Side-chain replacements in a minibinder against PqqD

The chosen site on the bacterial coenzyme PQQ synthesis protein D (PqqD) mixes nonpolar side chains with acidic ones across a set of strands and neighbouring helices. A binder has to cover the nonpolar groups without stranding charges or backbone polar groups away from water. All structures and outcomes here were predicted computationally, and none was tested by experiment.

Target sequence: MNLELNTRIVRIADLMTTSVDKEIIIMNLAKNNYVALDDIGRRIWAILENPCRIDELCQQLSQEYKTDLAQVTADVLPFLNELQAEGLVCTADEV

Starting minibinder, 89 residues: RLNLGIKVLPLEEFLRKLENNREAFRELMRQLVEEEGAEISEEEFEELVDRVLDEIRREAREGRRGKSPSEAIAAIFRAAREKVRRRRR

Backbone model:
């Protein structure tokens, strides 16, 4: 349930996305839900095109947005938990 | 502070975004066609897009009354996917 800094996150397969104005709309047909992300959420989604560790994601965002790493981590973890709850991302276990 | 938020869209808002943005809808349909690996002409693709969008507009007019419209929209996309899949073969 709770994600940790060393967790690797991947997008769920079979999602469809489109852009409307400054948002991306993500559609999960399997769960019949629809999510809009803008600004930084869009950027995180783009980074997750490739599997990414949460600590690495936070380090990149801290540099990109010139924001303290601890604050970035505090903001990003709840966001990723929500993405997981909506069925948009999952953890990538080592194979 | 990062301004981060996920916005779970009510079906009505999702439909409104698609109804008002054919380009966004076309992008969704292109992904559906690519996923199935179908070869479809530009003309056939545009006809498919228009037809499915018309179905969505009809559902928005009548299907927005209750909580079942999510299933109706998903069914429309699934029907479109199946139609594309059959063209591949």
């Amino acid at each position: 349930m709770n994600l940790e800094l060393n967790t690797r996150i991947v997008r769920i397969a079979d999602l469809m996305t489109t852009s409307v104005d400054k948002e991306i709309i993500i559609m999960n047909l399997a769960k019949n839900n629809y999510v809009a992300l803008d600004d930084i959420g869009r950027r995180i989604w783009a980074i997750l095109e490739n599997p990414c560790r949460i600590d690495e994601l936070c380090q990149q965002l801290s540099q990109e947005y010139k924001t303290d790493l601890a604050q970035v981590t505090a903001d990003v973890l709840p966001f990723l938990n929500e993405l997981q709850a909506e069925g948009l991302v999952c953890t990538a276990d080592e194979v | 502070r990062l301004n981060l938020g996920i916005k779970v869209l009510p079906l009505e808002e999702f439909l409104r975004k698609l109804e008002n943005n054919r380009e966004a809808f076309r992008e969704l349909m292109r992904q559906l066609v690519e996923e199935e690996g179908a070869e479809i002409s530009e003309e056939e693709f545009e006809e498919l897009v228009d037809r499915v969008l018309d179905e969505i507009r009809r559902e928005a007019r009548e299907g927005r009354r209750g909580k079942s419209p999510s299933e109706a929209i998903a069914a429309i996309f699934r029907a479109a996917r199946e139609k594309v899949r059959r063209r591949r073969r």

In the starting model, the binder's N-terminal loop ran from the target's helices onto its strands, where the binder's first, second and fourth helices also made contact. Each mutant was built from, and compared with, the best design so far, called the incumbent. All replacements were in the binder.

The first mutant combined R1H and A24D. R1, at the tip of the loop, had touched target Q71, while A24 in the second helix had rested against target T18 and hydrogen-bonded to it through the backbone. The modelled interaction got weaker. The binder could no longer be placed reliably, so its new contacts were unknown. A carboxylate may have been hard to accommodate so close to the target strand, but the two effects were not separated.

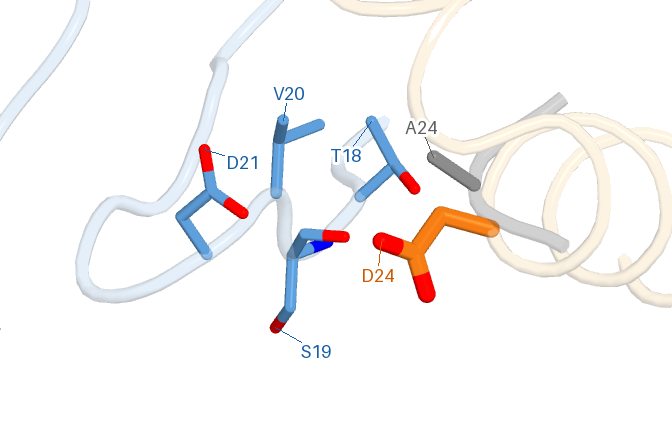
A24D beside target T18, S19, V20 and D21, with the old side chain in gray, the new one in orange and target residues in blue. These views use one predicted model apiece and draw its polar contacts as dashes; only those that persist from model to model count as bonds in the text.

L9Y was paired with N21G. The loop residue L9 had contacted target I25, Y34, V35 and A36, with a backbone hydrogen bond to Y34, whereas N21, between helices, had only grazed target V20. This pair weakened the modelled interaction and left the binder's position uncertain. Tyrosine might have fitted poorly against the strands, or glycine might have loosened the connection between helices.

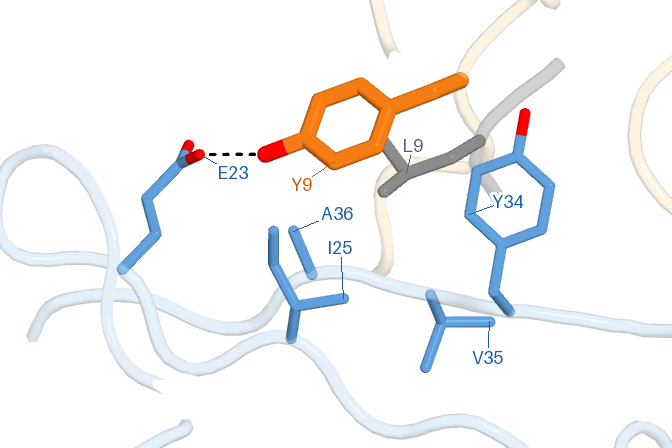
L9Y with target E23, I25, Y34, V35 and A36.

L2Y and L28N changed two leucines. L2 had lain among target I40, Y65, T67, V72 and D75, its backbone hydrogen-bonded to D75, and L28 in the second helix had covered target M16, T17 and T18. The modelled interaction was weaker, with no dependable arrangement of the chains. Either a bulkier ring at position 2 or a polar amide over the target's methionine could have been responsible.

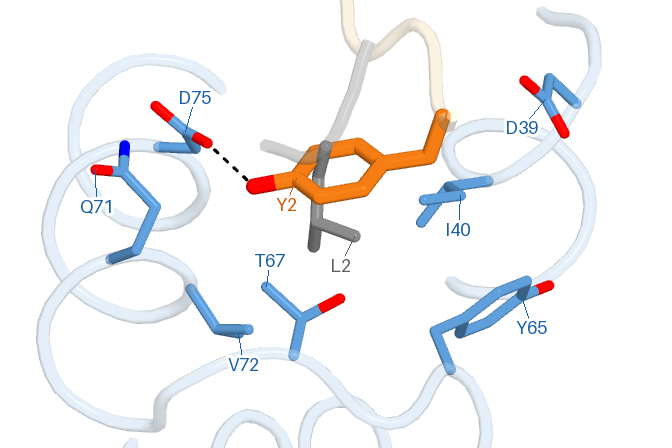
L2Y among target I40, Y65, T67, V72 and D75.

Next came F14T with R78L. F14 in the first helix had leaned on target I25 and Y34, and R78 in the fourth had hydrogen-bonded to the backbone of target L29. The modelled interaction was essentially unchanged, and the incumbent stayed. T14 kept Y34 but not I25, and L78 made no lasting contact. Elsewhere, binder I6 reached target F79, binder E27 hydrogen-bonded to the backbone of target S19, and binder S70 met target N32. These gains may have offset the losses.

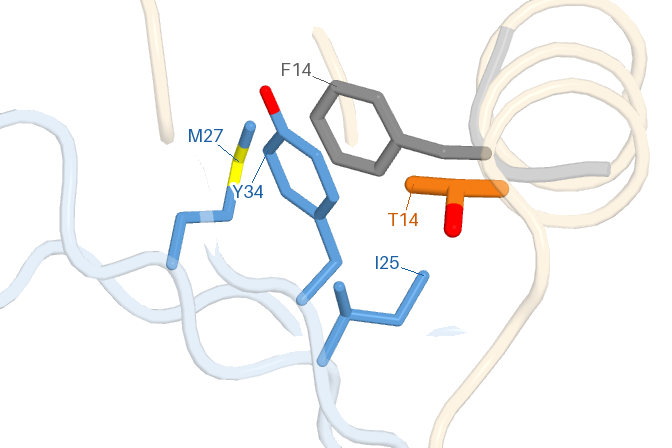
F14T near target I25, M27 and Y34.

L28A and F77Y altered neighbouring contacts: L28 had covered target M16 through T18, and F77 in the fourth helix had touched target M16, M27 and L29. Together they gave a weaker modelled interaction. No trustworthy complex emerged. Alanine removed nonpolar bulk and tyrosine added a hydroxyl, either of which could have suited this methionine-rich patch poorly.

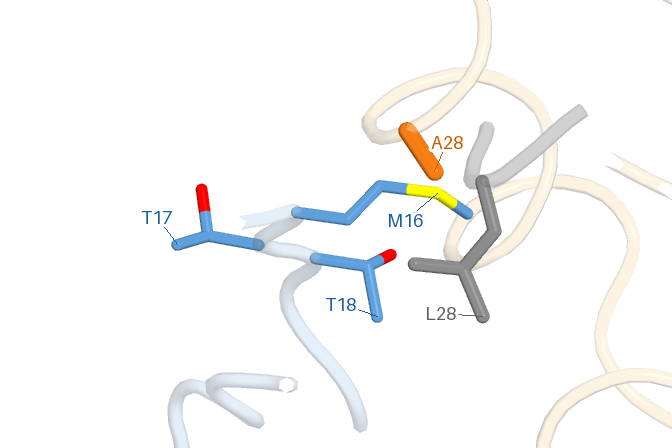
L28A opposite target M16, T17 and T18.

L28R, on its own, put a charged side chain where leucine had covered the same stretch of target strand. The modelled interaction became much weaker, and the binder had no well-defined placement. This result could be assigned to position 28. The surface around target M16 probably required substantial nonpolar cover, which would also account for the asparagine and alanine mutants.

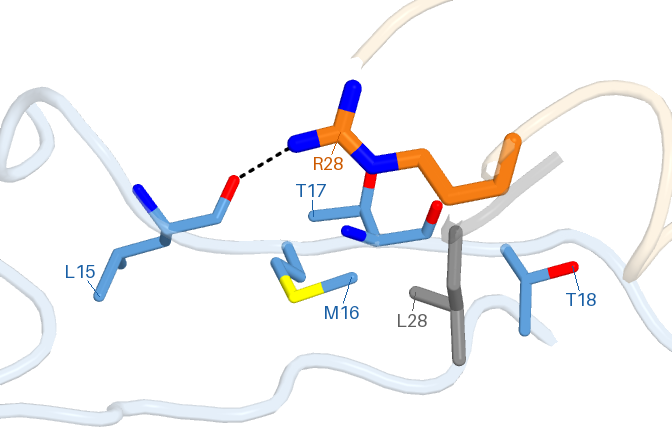
L28R against target L15, M16, T17 and T18.

R1V shortened and neutralised the terminal residue that had touched target Q71. It made little difference to the modelled interaction and was not retained. Valine still contacted Q71, suggesting that the arginine's charge contributed little.

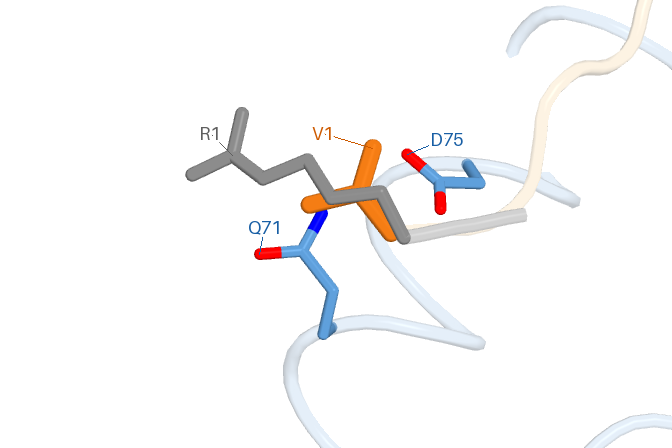
R1V near target Q71 and D75.

F14W enlarged the ring that had rested on target I25 and Y34. The modelled interaction held about level, leaving the incumbent in place. Tryptophan contacted Y34 and M27 in place of Y34 and I25, and binder I73 also reached target Y34. The larger ring appeared to exchange one nonpolar contact for another.

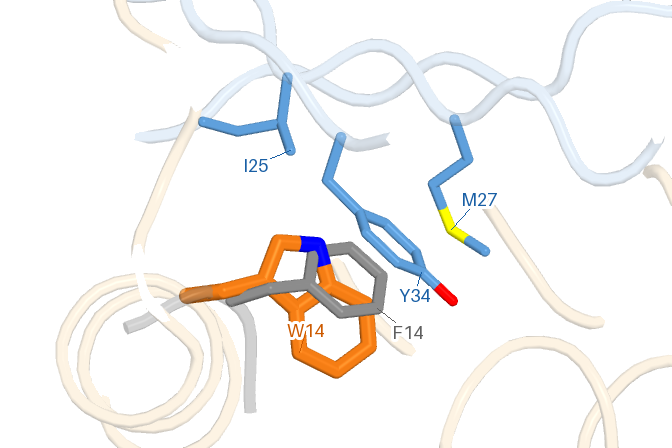
F14W with target I25, M27 and Y34.

R1L offered another nonpolar substitute for the arginine beside target Q71. No appreciable change in the modelled interaction followed, and it was set aside. L1 contacted target I40, Y65, T67 and V72 and took over the backbone hydrogen bond to D75, while binder L2 lost that bond along with I40 and V72. Binder I6 gained a backbone hydrogen bond to target E82. One leucine seemed largely to have taken the other's place.

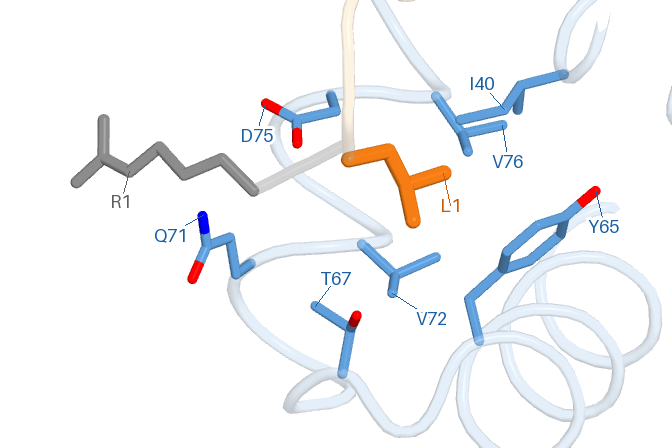
R1L among target I40, Y65, T67, V72 and D75.

K17R was combined with N21W. K17 in the first helix had formed a salt bridge with target E23 and touched I25, and N21 had lain at the fringe of target V20. The modelled interaction weakened, and the docking became unreliable. Arginine preserved the charge, so its different shape or the bulk of tryptophan was a likelier cause.

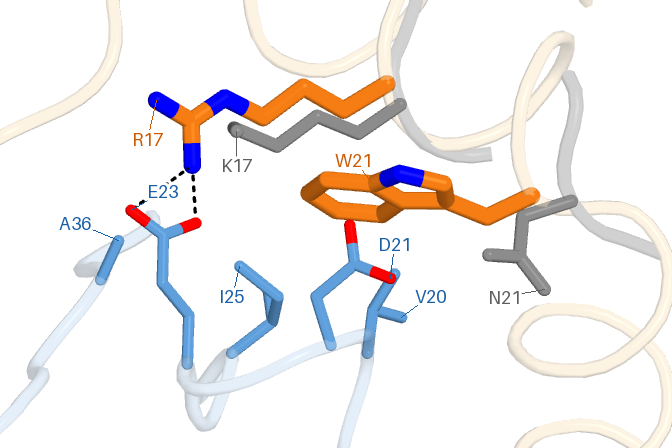
K17R and N21W near target V20, D21, E23 and I25.

E27L removed an acid from the second helix, where it had contacted target T18. The modelled interaction was about as strong as before, so the incumbent remained. Leucine only brushed T18, which suggested that the glutamate's contact mattered little.

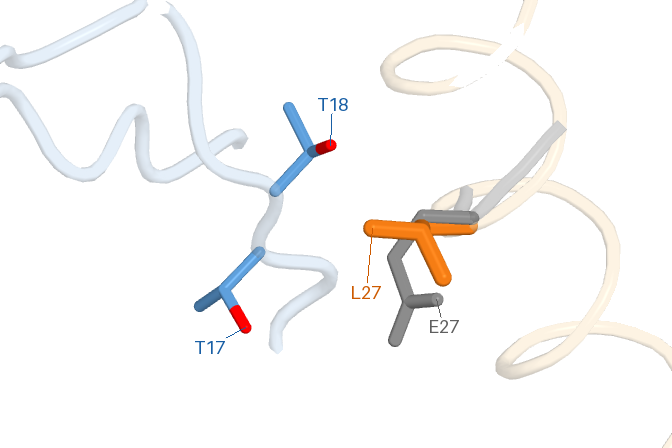
E27L beside target T17 and T18.

N21V and E27Y changed the peripheral neighbours of target V20 and T18, respectively. The result was a weaker modelled interaction, without a reliable binding geometry. The light original contacts did not explain this. Every mutant lacking N21 had fared worse, hinting at a role in shaping its loop, although each had carried a second replacement.

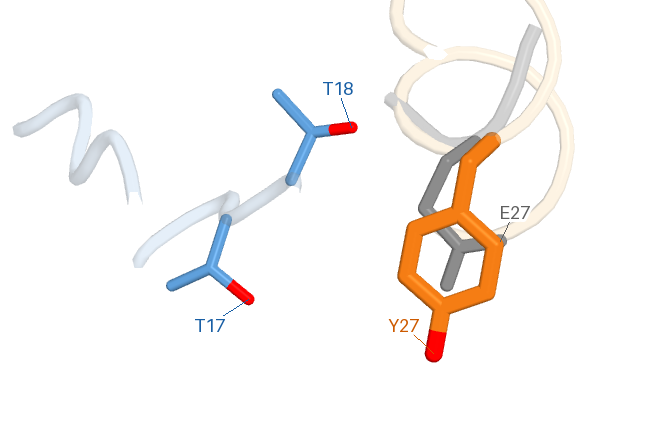
E27Y beside target T17 and T18.

I6R and L9R introduced two positive charges into the N-terminal loop. I6 had sat among target V35, L37, E82, L83 and E86, and L9 had spanned target I25 and Y34 through A36. The modelled interaction scarcely changed, and neither replacement was kept. R6 formed a salt bridge with target E82 and touched L37 and F79, while R9 retained its contact and backbone bond with target Y34. Binder L4 lost target I44 and V76, but the backbones of binder L4 and G5 bonded to those of target G41 and D38, respectively. New polar bonds may have compensated for lost nonpolar contact.

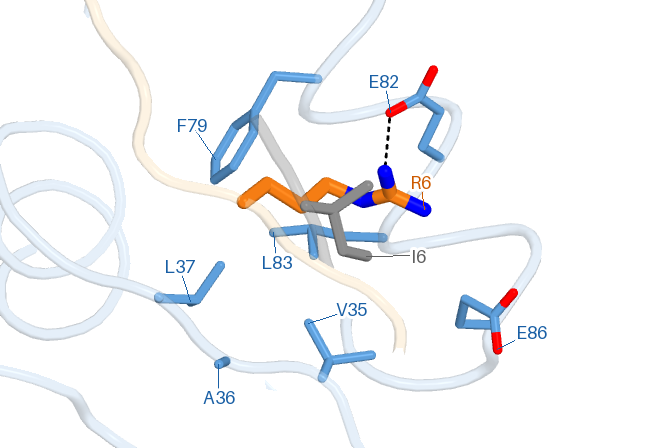
I6R with target V35, L37, F79, E82, L83 and E86.

L4G was made together with P69A. L4 had reached between the target's helices to I40, I44, D75, V76 and F79, whereas P69 in the fourth helix had no persistent target contact. The modelled interaction got stronger, and this mutant became the incumbent. G4 only skimmed target D38, I40, G41 and F79, and A69 stayed clear of the target. Binder G5 gained hydrogen bonds to target D38, including one between backbones, while binder L2 lost some contact with target D75. Glycine may have let the loop settle closer, though alanine could also have helped through the binder's own fold.

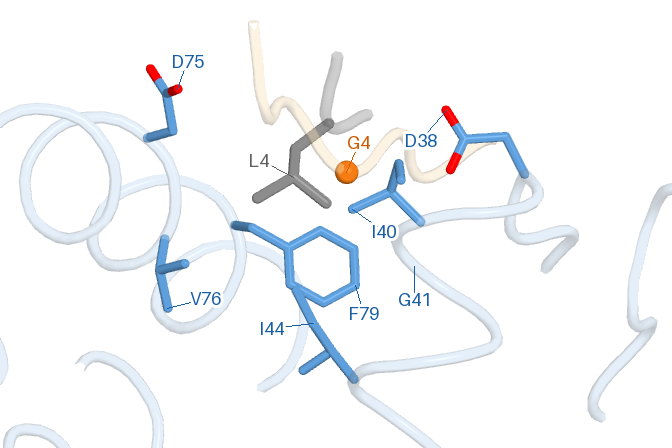
L4G with target D38, I40, G41, I44, D75, V76 and F79.

E35Y replaced a glutamate in the second helix that had sat close to the like charge of target D14. It strengthened the modelled interaction and was carried forward. Y35 hydrogen-bonded to D14 and lay against target D14, M16 and L29. Binder L32 also reached target L29, while binder L28 lost target T17 and T18. The gain probably came from exchanging repulsion for a hydrogen bond and nonpolar cover.

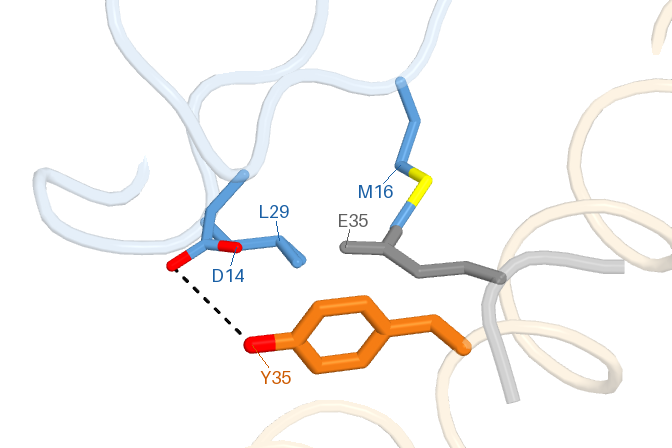
E35Y with target D14, M16 and L29.

L2I and L28K were then introduced. In this incumbent, L2 had touched target I40, Y65, V72 and D75, and L28 had rested on target M16 and M27. The modelled interaction was far weaker, and no credible pose remained. A charge against the methionines was the likely cause, given L28R, although isoleucine could have contributed.

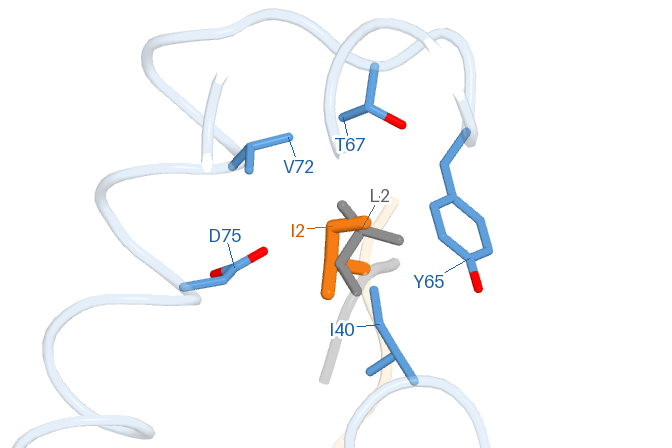
L2I among target I40, Y65, T67, V72 and D75.

I6V and F14I made two nonpolar side chains smaller. I6 had contacted target V35, L37, E82, L83 and E86, and F14 had by now covered target I25, M27 and Y34. A stronger modelled interaction resulted, and both replacements were kept. V6 gave up E86 but gained F79 and a backbone hydrogen bond to E82, while I14 retained I25 and Y34. Binder L18 reached target T18 and V20, and binder L28 regained T18, although binder L9 lost its packing against target I25, Y34 and V35. Smaller side chains may have let the binder reseat itself, but neither replacement was tested alone.

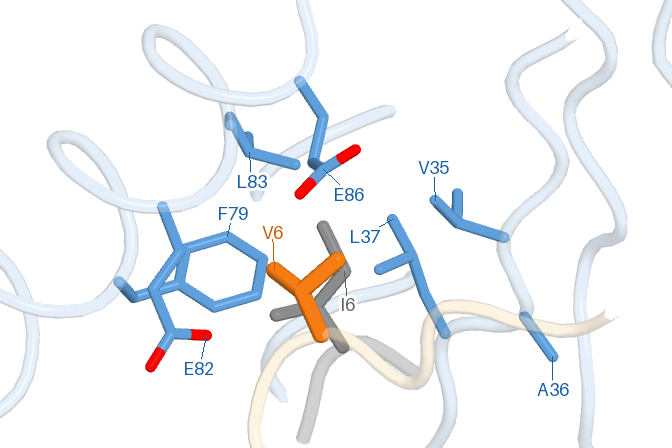
I6V with target V35, L37, F79, E82, L83 and E86.

This mutant was the best overall, carrying L4G, I6V, F14I, E35Y and P69A. Its modelled interaction was far stronger than that of the starting design, and its interface was predicted with confidence.

Final sequence: RLNGGVKVLPLEEILRKLENNREAFRELMRQLVEYEGAEISEEEFEELVDRVLDEIRREAREGRRGKSASEAIAAIFRAAREKVRRRRR

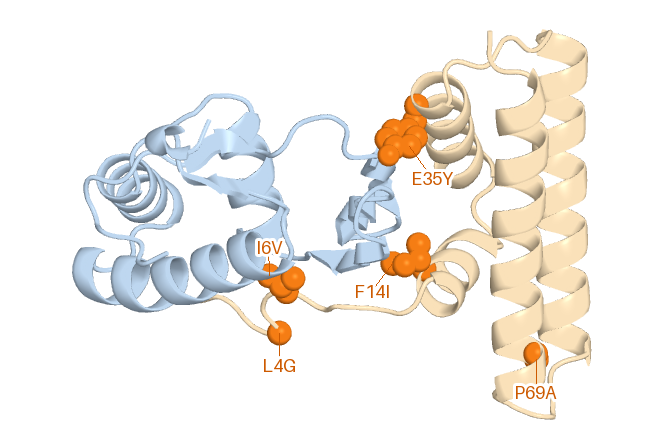
The final complex, with the target in pale blue, the binder in pale orange and side chains that differ from the start as orange spheres.

The predictions favored nonpolar cover over target M16, M27 and L29, supplied by binder L28, L32 and F77, with a neutral aromatic residue at binder position 35 beside target D14. On the target's helices, they favored leucine at binder position 2, which ended up against I40, I44 and F79, a glycine at position 4 (tested only with P69A), and a compact nonpolar residue at position 6 against V35, L37 and L83. Binder K7 and L9 held backbone hydrogen bonds to target A36 and Y34, and binder K7 and K17 paired with target E23. Binder position 14 accepted varied sizes over target Y34, with isoleucine in the best design, and position 1 tolerated valine or leucine. The predictions argued most clearly against a positive charge at binder position 28 and an acid facing target D14. Evidence from paired replacements also counselled caution over small or polar residues at binder position 28, aspartate at position 24 and the loss of N21.